A phenylalanine stands out on the strands of Glyoxalase domain-containing protein 5, among threonines, lysines and a glutamate. Loops nearby add an arginine and an isoleucine to the site. The binder is a 116-residue nanobody (VHH), numbered sequentially along its chain rather than by an antibody scheme. All structures and binding changes here are computed predictions, not measurements.

Target sequence: MLPLCRLLSRRAQVPSHLSRCLSDSRPPFRIQRLDHLVLTVRNLDKTIKFYTKVLGMEATTFKGGRKALSFGIQKINLHETGKEFEPKASLPTPGSADLCLITETPLTTVVQHLKVCGVPIEEGPVSRTGAVGEITSVYLRDPDHNLIEVSNYESNDKKN

Starting nanobody: EVQLVESGGGLVQAGGSLRLSCAASGSISSALKVGWYRQAPGKQRVVVASIDRRGDLEYSNSVKGRFTISRDNAKNTVYLQMNSLKPEDTAVYYCWLLARNNKVYWGQGTQVTVSS

Here is the predicted structure of the unmutated complex.
């Protein structure tokens, strides 16, 4: 894909796939954050129970019956497979997500809670690279086998 | 910068009602979203209700049907009408605003205590 913002403004004949913004210019807007994701799930009630009981998210309802999971100022909107709302992903697929969730809670507390809930830890605690630095992570699966990573940036701050 | 001041909290018996108010020092009509969060003792702060700039509403399932969020843009005030209160609703209630510049503002909180 070629940038749109270069000498191409002088050439009306440039095919549309070549009229892209120039590589050395930035778009006239800025993305601030990820506001929400949509997960397609096999069973709404099982998903809601898991994310509320295991991960402490708050289940919400909007637009006359649609379901979401709120955490912080973000959310995960839920579609049930075969009953998705438009517009939607081209291939809404249960179990296709791999998410990393950040907590300030010590991972020892998270691990103990997962044990109390009977949720297997697939891997961790282990060191990984996050968006802004090193994280310590534990991995688990949700009811549709999405991969859920729960991580803390305080991995170097071991104060046992 | 926006300052948010909550009022209307207090002690109420189960089944009772309270109305919370949140006065904003700036215009709420230009905010992307306004709403209420709550924090019960020893728990994390969780969403209660919100209303966006278009007037679209969102409620926690734990309060849907009992609580109603509204706003008065002329008074720069957000309200939470809380009916059929339960002991589980006991928490500090925080007003919250997402501004157009993507800054998040929180009030100081108001205590709501529901006795059995």
């Amino acid at each position: 894909m070629l940038p749109l913002c270069r000498l191409l403004s002088r050439r009306a004949q440039v095919p549309s796939h070549l009229s892209r913004c120039l590589s050395d210019s930035r778009p006239p807007f800025r993305i601030q954050r990820l506001d929400h994701l949509v997960l397609t799930v096999r069973n709404l009630d099982k998903t809601i129970k898991f994310y509320t009981k295991v991960l402490g998210m708050e289940a919400t309802t909007f637009k006359g019956g649609r379901k979401a999971l709120s955490f912080g100022i973000q959310k995960i909107n839920l579609h049930e497979t075969g009953k998705e709302f438009e517009p939607k992903a081209s291939l809404p697929t249960p179990g296709s997500a791999d998410l990393c969730l950040i907590t300030e809670t010590p991972l020892t507390t998270v691990v103990q809670h997962l044990k109390v809930c009977g949720v297997p830890i697939e891997e961790g605690p282990v060191s990984r690279t996050g968006a802004v630095g090193e994280i310590t992570s534990v991995y688990l699966r949700d009811p549709d086998h999405n991969l859920i990573e729960v991580s803390n940036y305080e991995s170097n701050d071991k104060k046992n | 910068e926006v300052q948010l001041v909550e009022s209307g909290g207090g002690l109420v018996q189960a089944g009772g009602s309270l109305r919370l108010s949140c006065a904003a020092s700036g215009s709420i009509s230009s905010a992307l979203k306004v709403g209420w969060y709550r924090q019960a003792p020893g728990k994390q702060r969780v969403v209660v209700a919100s209303i966006d700039r278009r007037g679209d509403l969102e409620y926690s399932n734990s309060v849907k049907g009992r609580f109603t969020i509204s706003r008065d843009n002329a008074k720069n005030t957000v309200y939470l009408q809380m009916n059929s209160l339960k002991p589980e609703d006991t928490a500090v209630y925080y007003c919250w605003l997402l501004a157009r510049n993507n800054k998040v503002y929180w009030g100081q909180g108001t205590q709501v205590t529901v006795s059995s």

In the starting model, the binder's Tyr59 and Asn61 pair backbone to backbone with the target's Thr61 and Ala59, respectively. Binder Glu58, in CDR2, forms a salt bridge with target Lys75. Framework residues Val46, Val47, Ser60 and Ser62 gather around the target's own Glu58, while Asn102 in CDR3 rests against target Gln32. Each mutant is compared with the parent sequence, the best design up to that point.

## Mutant 1: N102W

When introduced into this binder, N102W is predicted to impair binding. The small CDR3 amide lies against target Gln32, whereas the indole rests on Arg33. Elsewhere, binder Gln44 and Ser62 lose their hydrogen bonds to the target's Gly56 backbone and Glu58, respectively. The bulky ring may shift how the nanobody sits. The parent sequence is kept.

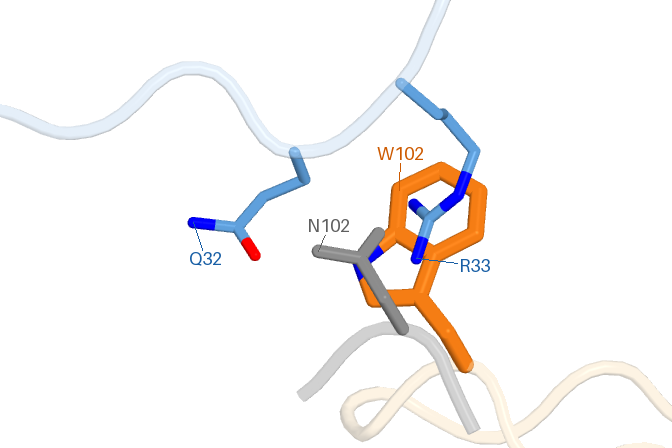
N102W near target Gln32 and Arg33, with the old side chain in gray, the new one in orange and target residues in blue. Each close-up shows one of several predicted models, with close polar atoms joined by dashes; the discussion ignores those that don't recur across predictions.

## Mutant 2: N102D

The N102D mutant is predicted to bind about as tightly as the parent sequence. Aspartate leaves target Gln32, settles against Arg33 and Ile73, and forms a salt bridge with Arg33. The charges are complementary, but binder Tyr37 loses its hydrogen bond to the target's Gly72 backbone, and Ser62 its bond to target Glu58. These changes may cancel out, and Asn102 stays.

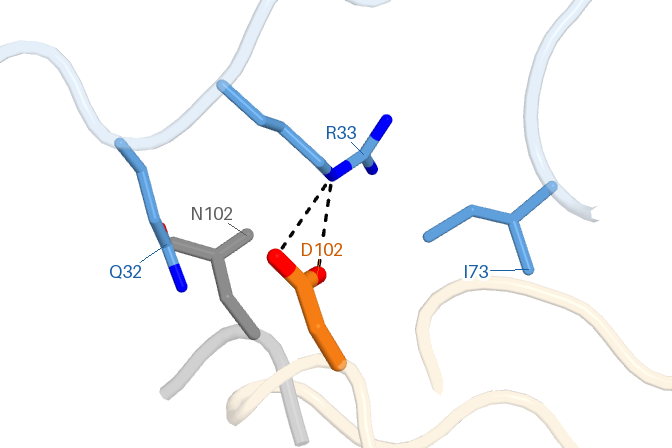
N102D with target Gln32, Arg33 and Ile73.

## Mutant 3: L57W/N102W

The L57W/N102W mutant binds more strongly than the parent sequence in the prediction. In CDR2, Leu57 only grazes target Thr61, Phe62 and Lys63, while Trp57 packs against Phe62, a natural partner for a broad aromatic ring. Trp102 trades target Gln32 for Arg33 and Ile73, and binder Ser62 again loses its hydrogen bond. Since N102W alone is unfavorable, the gain probably comes from Trp57. Both substitutions enter the parent sequence.

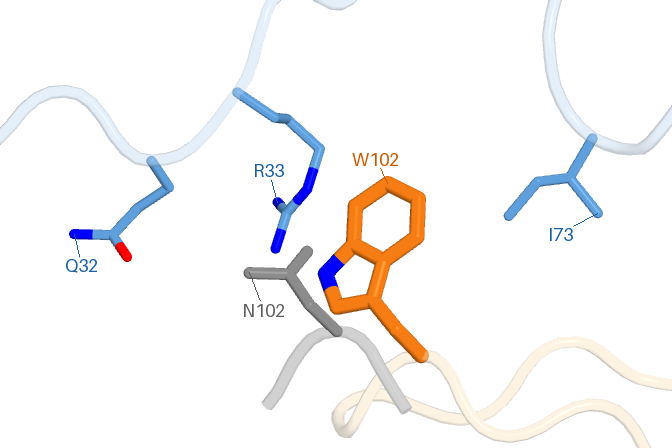
The N102W substitution of this pair, with target Gln32, Arg33 and Ile73.

## Mutant 4: W102D

Carrying W102D, the binder forms a stronger predicted interaction than the parent sequence does. Tryptophan lies against target Arg33 and Ile73; aspartate gives up Ile73 but stays on Arg33 and adds a salt bridge. A compact acid appears to suit this arginine better than a large ring. Given that aspartate only matches asparagine in mutant 2, some of the gain may come from removing the tryptophan. Asp102 is carried forward.

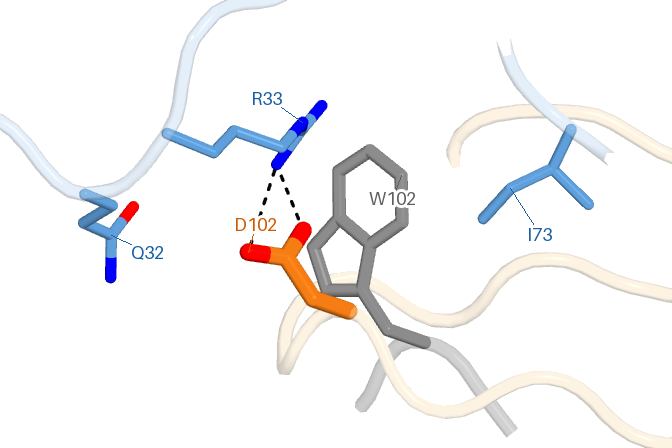
W102D beside target Gln32, Arg33 and Ile73.

## Mutant 5: W57R

Judged against the parent sequence, W57R confers greatly diminished predicted binding. The flexible, charged arginine hardly reaches target Phe62, where the indole sits closely. Binder Trp96 also comes off target Ile73, although Asp102 picks up that residue and a hydrogen bond to Gln32. The result supports the inference that aromatic packing at position 57 matters, and Trp57 stays.

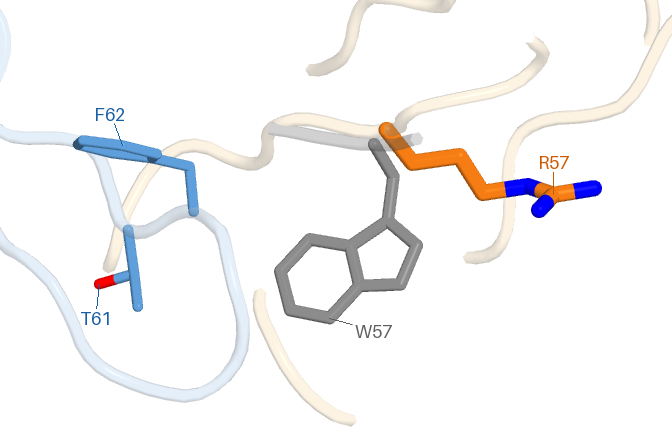
W57R with target Thr61 and Phe62.

## Mutant 6: W96M

In the model, W96M improves binding to the target. Trp96, at the base of CDR3, leans on target Ile73, whereas methionine makes no persistent contact with the target. The contacts do not explain the gain. One possibility is that a slimmer, more flexible hydrophobic side chain lets its neighbors settle better. Met96 joins the parent sequence.

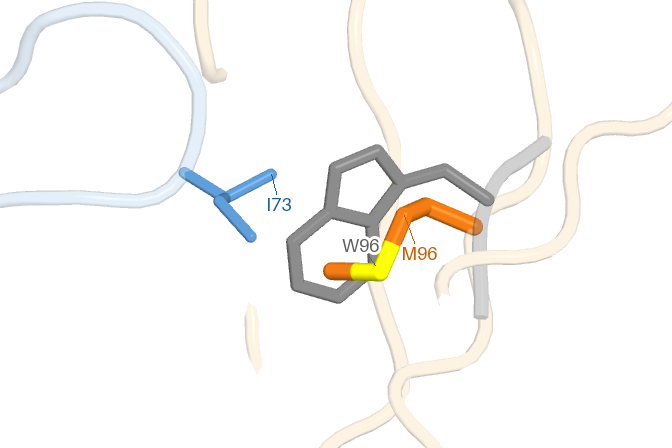
W96M next to target Ile73.

## Mutant 7: L98R

The L98R complex is expected to be about as tight as that of the parent sequence. Leu98, in CDR3, only brushes target Arg33 and Ile73, and arginine brings a positive charge close to Arg33. Any repulsion seems to cost little, perhaps because both long side chains can move. Binder Ser62 regains its hydrogen bond to target Glu58, while Tyr37 loses its bond to Gly72. Leu98 is retained.

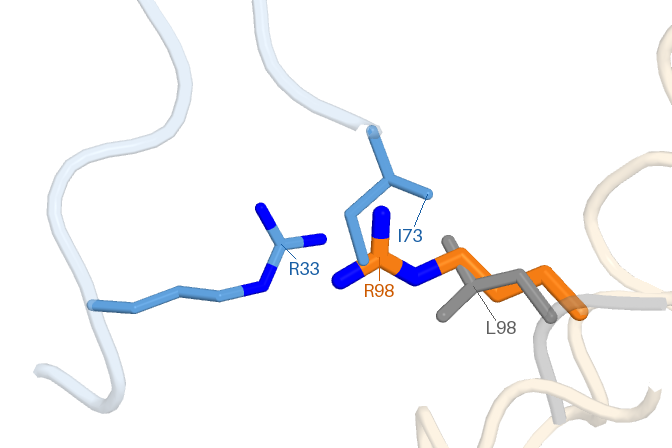
L98R near target Arg33 and Ile73.

## Mutant 8: E58D

The E58D mutant is predicted to bind far less strongly than the parent sequence. The binder's Glu58 hydrogen-bonds to target Thr60, lies against Thr60 and Phe62, and forms a salt bridge with Lys75. Aspartate keeps only the contact with Phe62. It has the same charge but is one methylene shorter, so reach is probably what it lacks. A new hydrogen bond from binder Asp102 to target Gln32 does not compensate, and Glu58 stays.

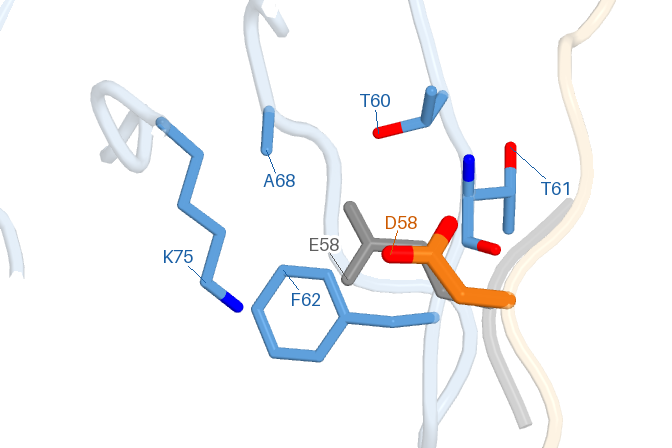
E58D among target Thr60, Thr61, Phe62, Ala68 and Lys75.

## Mutant 9: W57I/E58S

With W57I/E58S, the modelled interaction is much weaker than that of the parent sequence. Isoleucine merely skims target Phe62 and Lys63 in place of the indole's packing. Serine, short and neutral, loses the links to target Thr60 and Lys75 and only grazes Thr60 through Phe62. Binder Tyr37 also loses its bond to target Gly72, and Val104 its contact with Ile73. Either substitution could be responsible, and neither is kept.

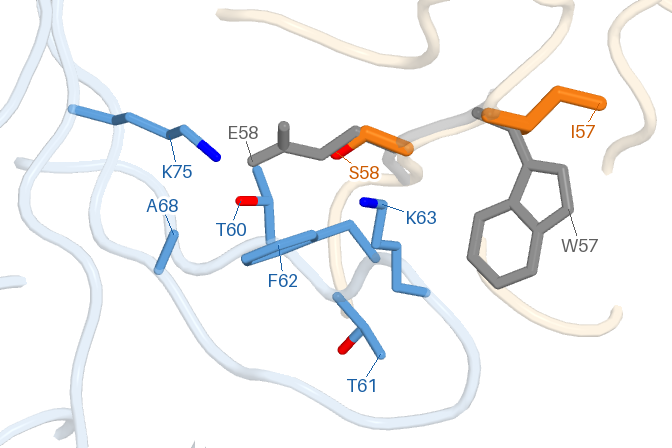
W57I/E58S with target Thr60, Thr61, Phe62, Lys63, Ala68 and Lys75.

## Mutant 10: Y59N

Relative to the parent sequence, Y59N diminishes predicted binding. The backbone hydrogen bond from this CDR2 position to target Thr61 survives. However, binder Trp57 comes away from target Phe62, and binder Lys64 from Thr61. The tyrosine ring may therefore help to hold its neighbors in position, which a small amide would do less well. Tyr59 remains.

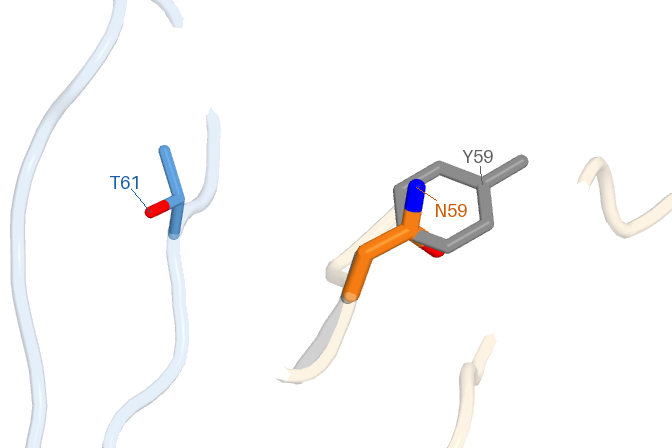
Y59N beside target Thr61.

## Mutant 11: L98I

Introducing L98I has essentially no effect on predicted binding. Leucine lightly touches target Arg33 and Ile73, and its branched isomer grazes only Ile73. Binder Asp102 loses its close packing on Arg33 at no evident cost. Together with L98R, this suggests that position 98 is peripheral. The parent sequence is unchanged.

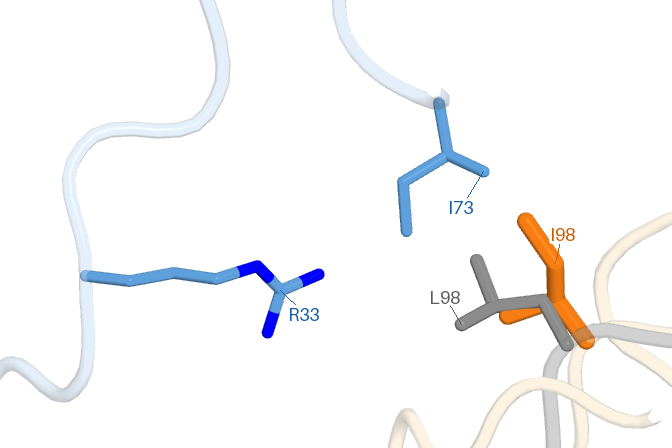
L98I with target Arg33 and Ile73.

## Mutant 12: Y59F/D102I

The Y59F/D102I mutant is predicted to bind much less tightly than the parent sequence. Phe59 lacks the tyrosine hydroxyl but preserves the backbone bond to target Thr61. Ile102 still lies against target Arg33 but cannot form the salt bridge. That is the visible loss, although the missing hydroxyl may also contribute, since neither substitution is tested alone. Both are dropped.

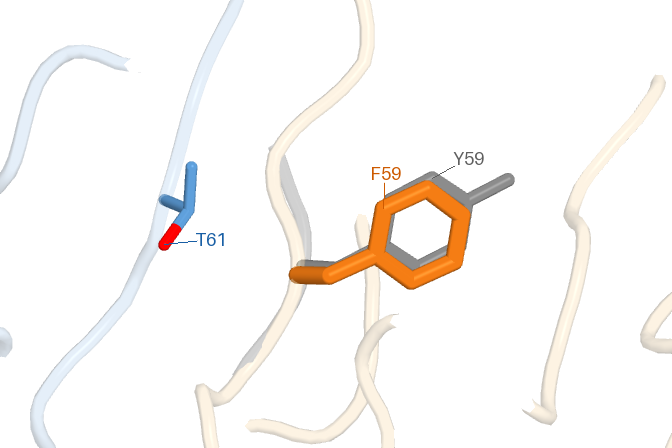
The Y59F substitution of this pair, with target Thr61.

## Mutant 13: D56T/L98N

For D56T/L98N, computed binding is far weaker than for the parent sequence. Asp56, in CDR2, forms a salt bridge with target Lys63, which neutral threonine scarcely reaches. Asn98 loses leucine's light contact with target Arg33 and Ile73. Binder Tyr37 also loses its bond to target Gly72, and Asp102 and Val104 no longer pack against Arg33 and Ile73, respectively. The tolerance of position 98 so far makes D56T the likelier cause, but the pair cannot be separated. Neither is adopted.

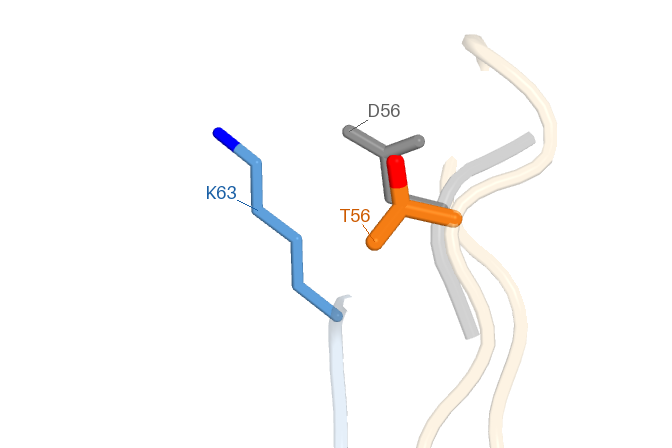
The D56T substitution of this pair, with target Lys63.

## Mutant 14: L98F/D102T

Carrying L98F/D102T, the binder is expected to interact more weakly than the parent sequence does. Despite its size, Phe98 finds no lasting contact where leucine brushes target Arg33 and Ile73. Thr102 gives up the salt bridge and makes only glancing contact with Arg33. Losing the acid is a plausible cause, though Phe98 may share in the effect. The parent sequence stands.

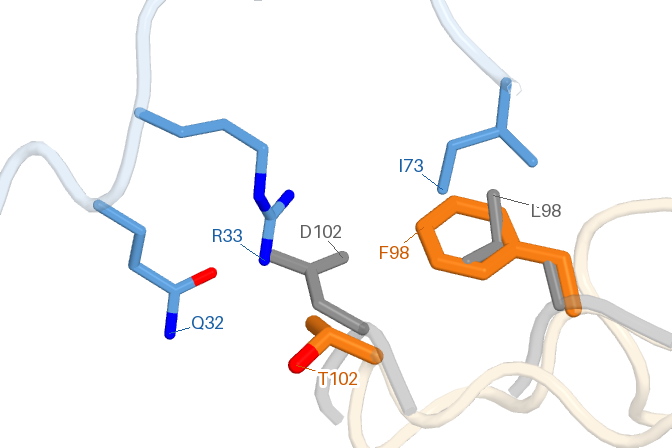
L98F/D102T near target Gln32, Arg33 and Ile73.

## Mutant 15: D102G

Compared with the parent sequence, D102G confers reduced predicted binding. Without a side chain, Gly102 loses both the packing and the salt bridge with target Arg33, and just skirts Gln32 and Arg33. Binder Ser62 recovers its hydrogen bond to target Glu58, but this is not enough. The single substitution suggests that the aspartate's contacts are useful, although glycine could also loosen the loop. Asp102 is kept.

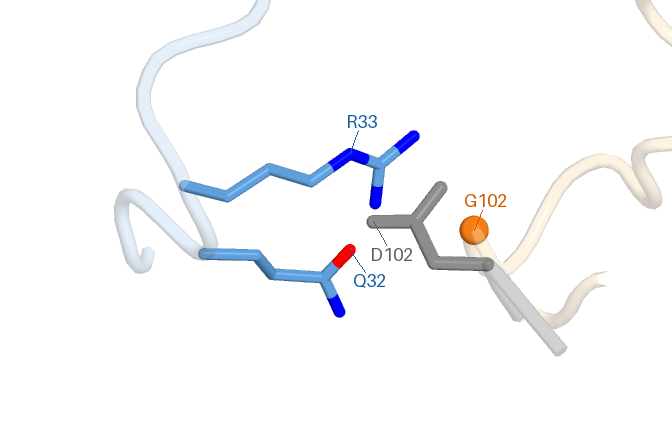
D102G with target Gln32 and Arg33.

## Mutant 16: L32W/Y59N

In this binder, L32W/Y59N is predicted to impair binding severely. Leu32, in CDR1, lies just within reach of target Arg33, while tryptophan makes no stable contact. Asn59 keeps the backbone bond to target Thr61, but binder Trp57 again leaves Phe62, and Asp56 loses its salt bridge with Lys63. The hydrogen bond from binder Ser62 returns. The drop exceeds that of Y59N alone, so Trp32 probably adds to the damage. Neither substitution is carried forward.

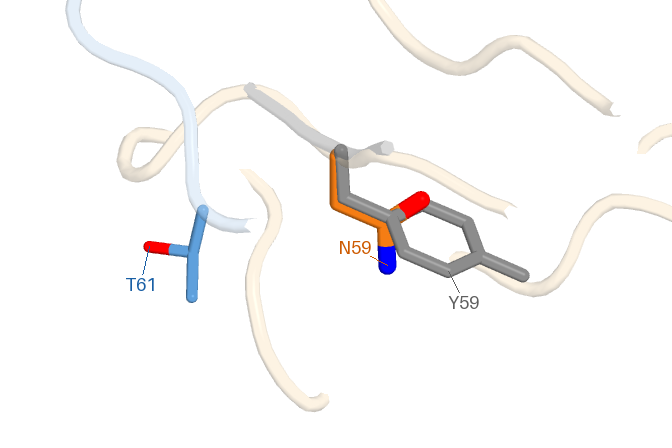
The Y59N substitution of this pair, with target Thr61.

## What the predictions favor

The best design is mutant 6, which differs from the start by L57W/W96M/N102D. Its interface is modelled with confidence, and its predicted binding is far better than that of the starting nanobody.

Final nanobody: EVQLVESGGGLVQAGGSLRLSCAASGSISSALKVGWYRQAPGKQRVVVASIDRRGDWEYSNSVKGRFTISRDNAKNTVYLQMNSLKPEDTAVYYCMLLARNDKVYWGQGTQVTVSS

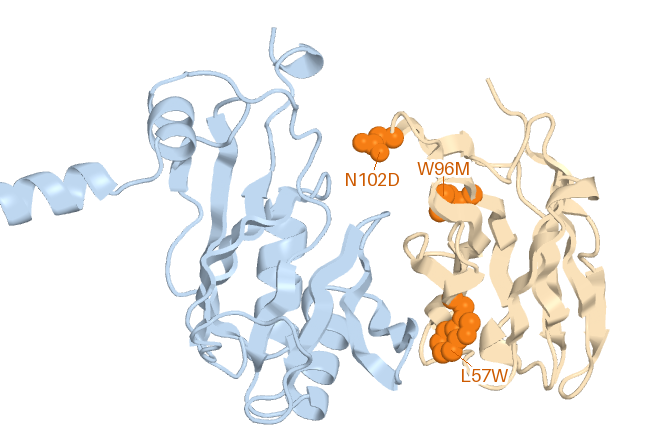
The final complex, with the target in pale blue, the binder in pale orange and the side chains that differ from the start as orange spheres.

The predictions favor a CDR2 that lies along the target strand from Ala59 to Lys63. Binder position 57 does best with tryptophan against target Phe62, and position 58 with glutamate, long enough to reach target Thr60 and Lys75. Tyr59 supplies backbone pairing and seems to support Trp57. Asp56 complements target Lys63, although it is only changed as part of a pair. Framework Tyr37, Val46, Val47, Ser60, Asn61 and Lys64 complete this surface but are never varied.

In CDR3, the models favor aspartate at position 102 facing target Arg33, with asparagine comparable in the starting background. Methionine is preferred to tryptophan at 96, the untested Val104 covers target Ile73, and position 98 accepts leucine, isoleucine or arginine. The changes to avoid are a shorter side chain at 58, arginine at 57, asparagine at 59, and tryptophan or glycine at 102. On evidence from paired substitutions only, removing the acid at 56 or placing tryptophan at 32 also looks unfavorable.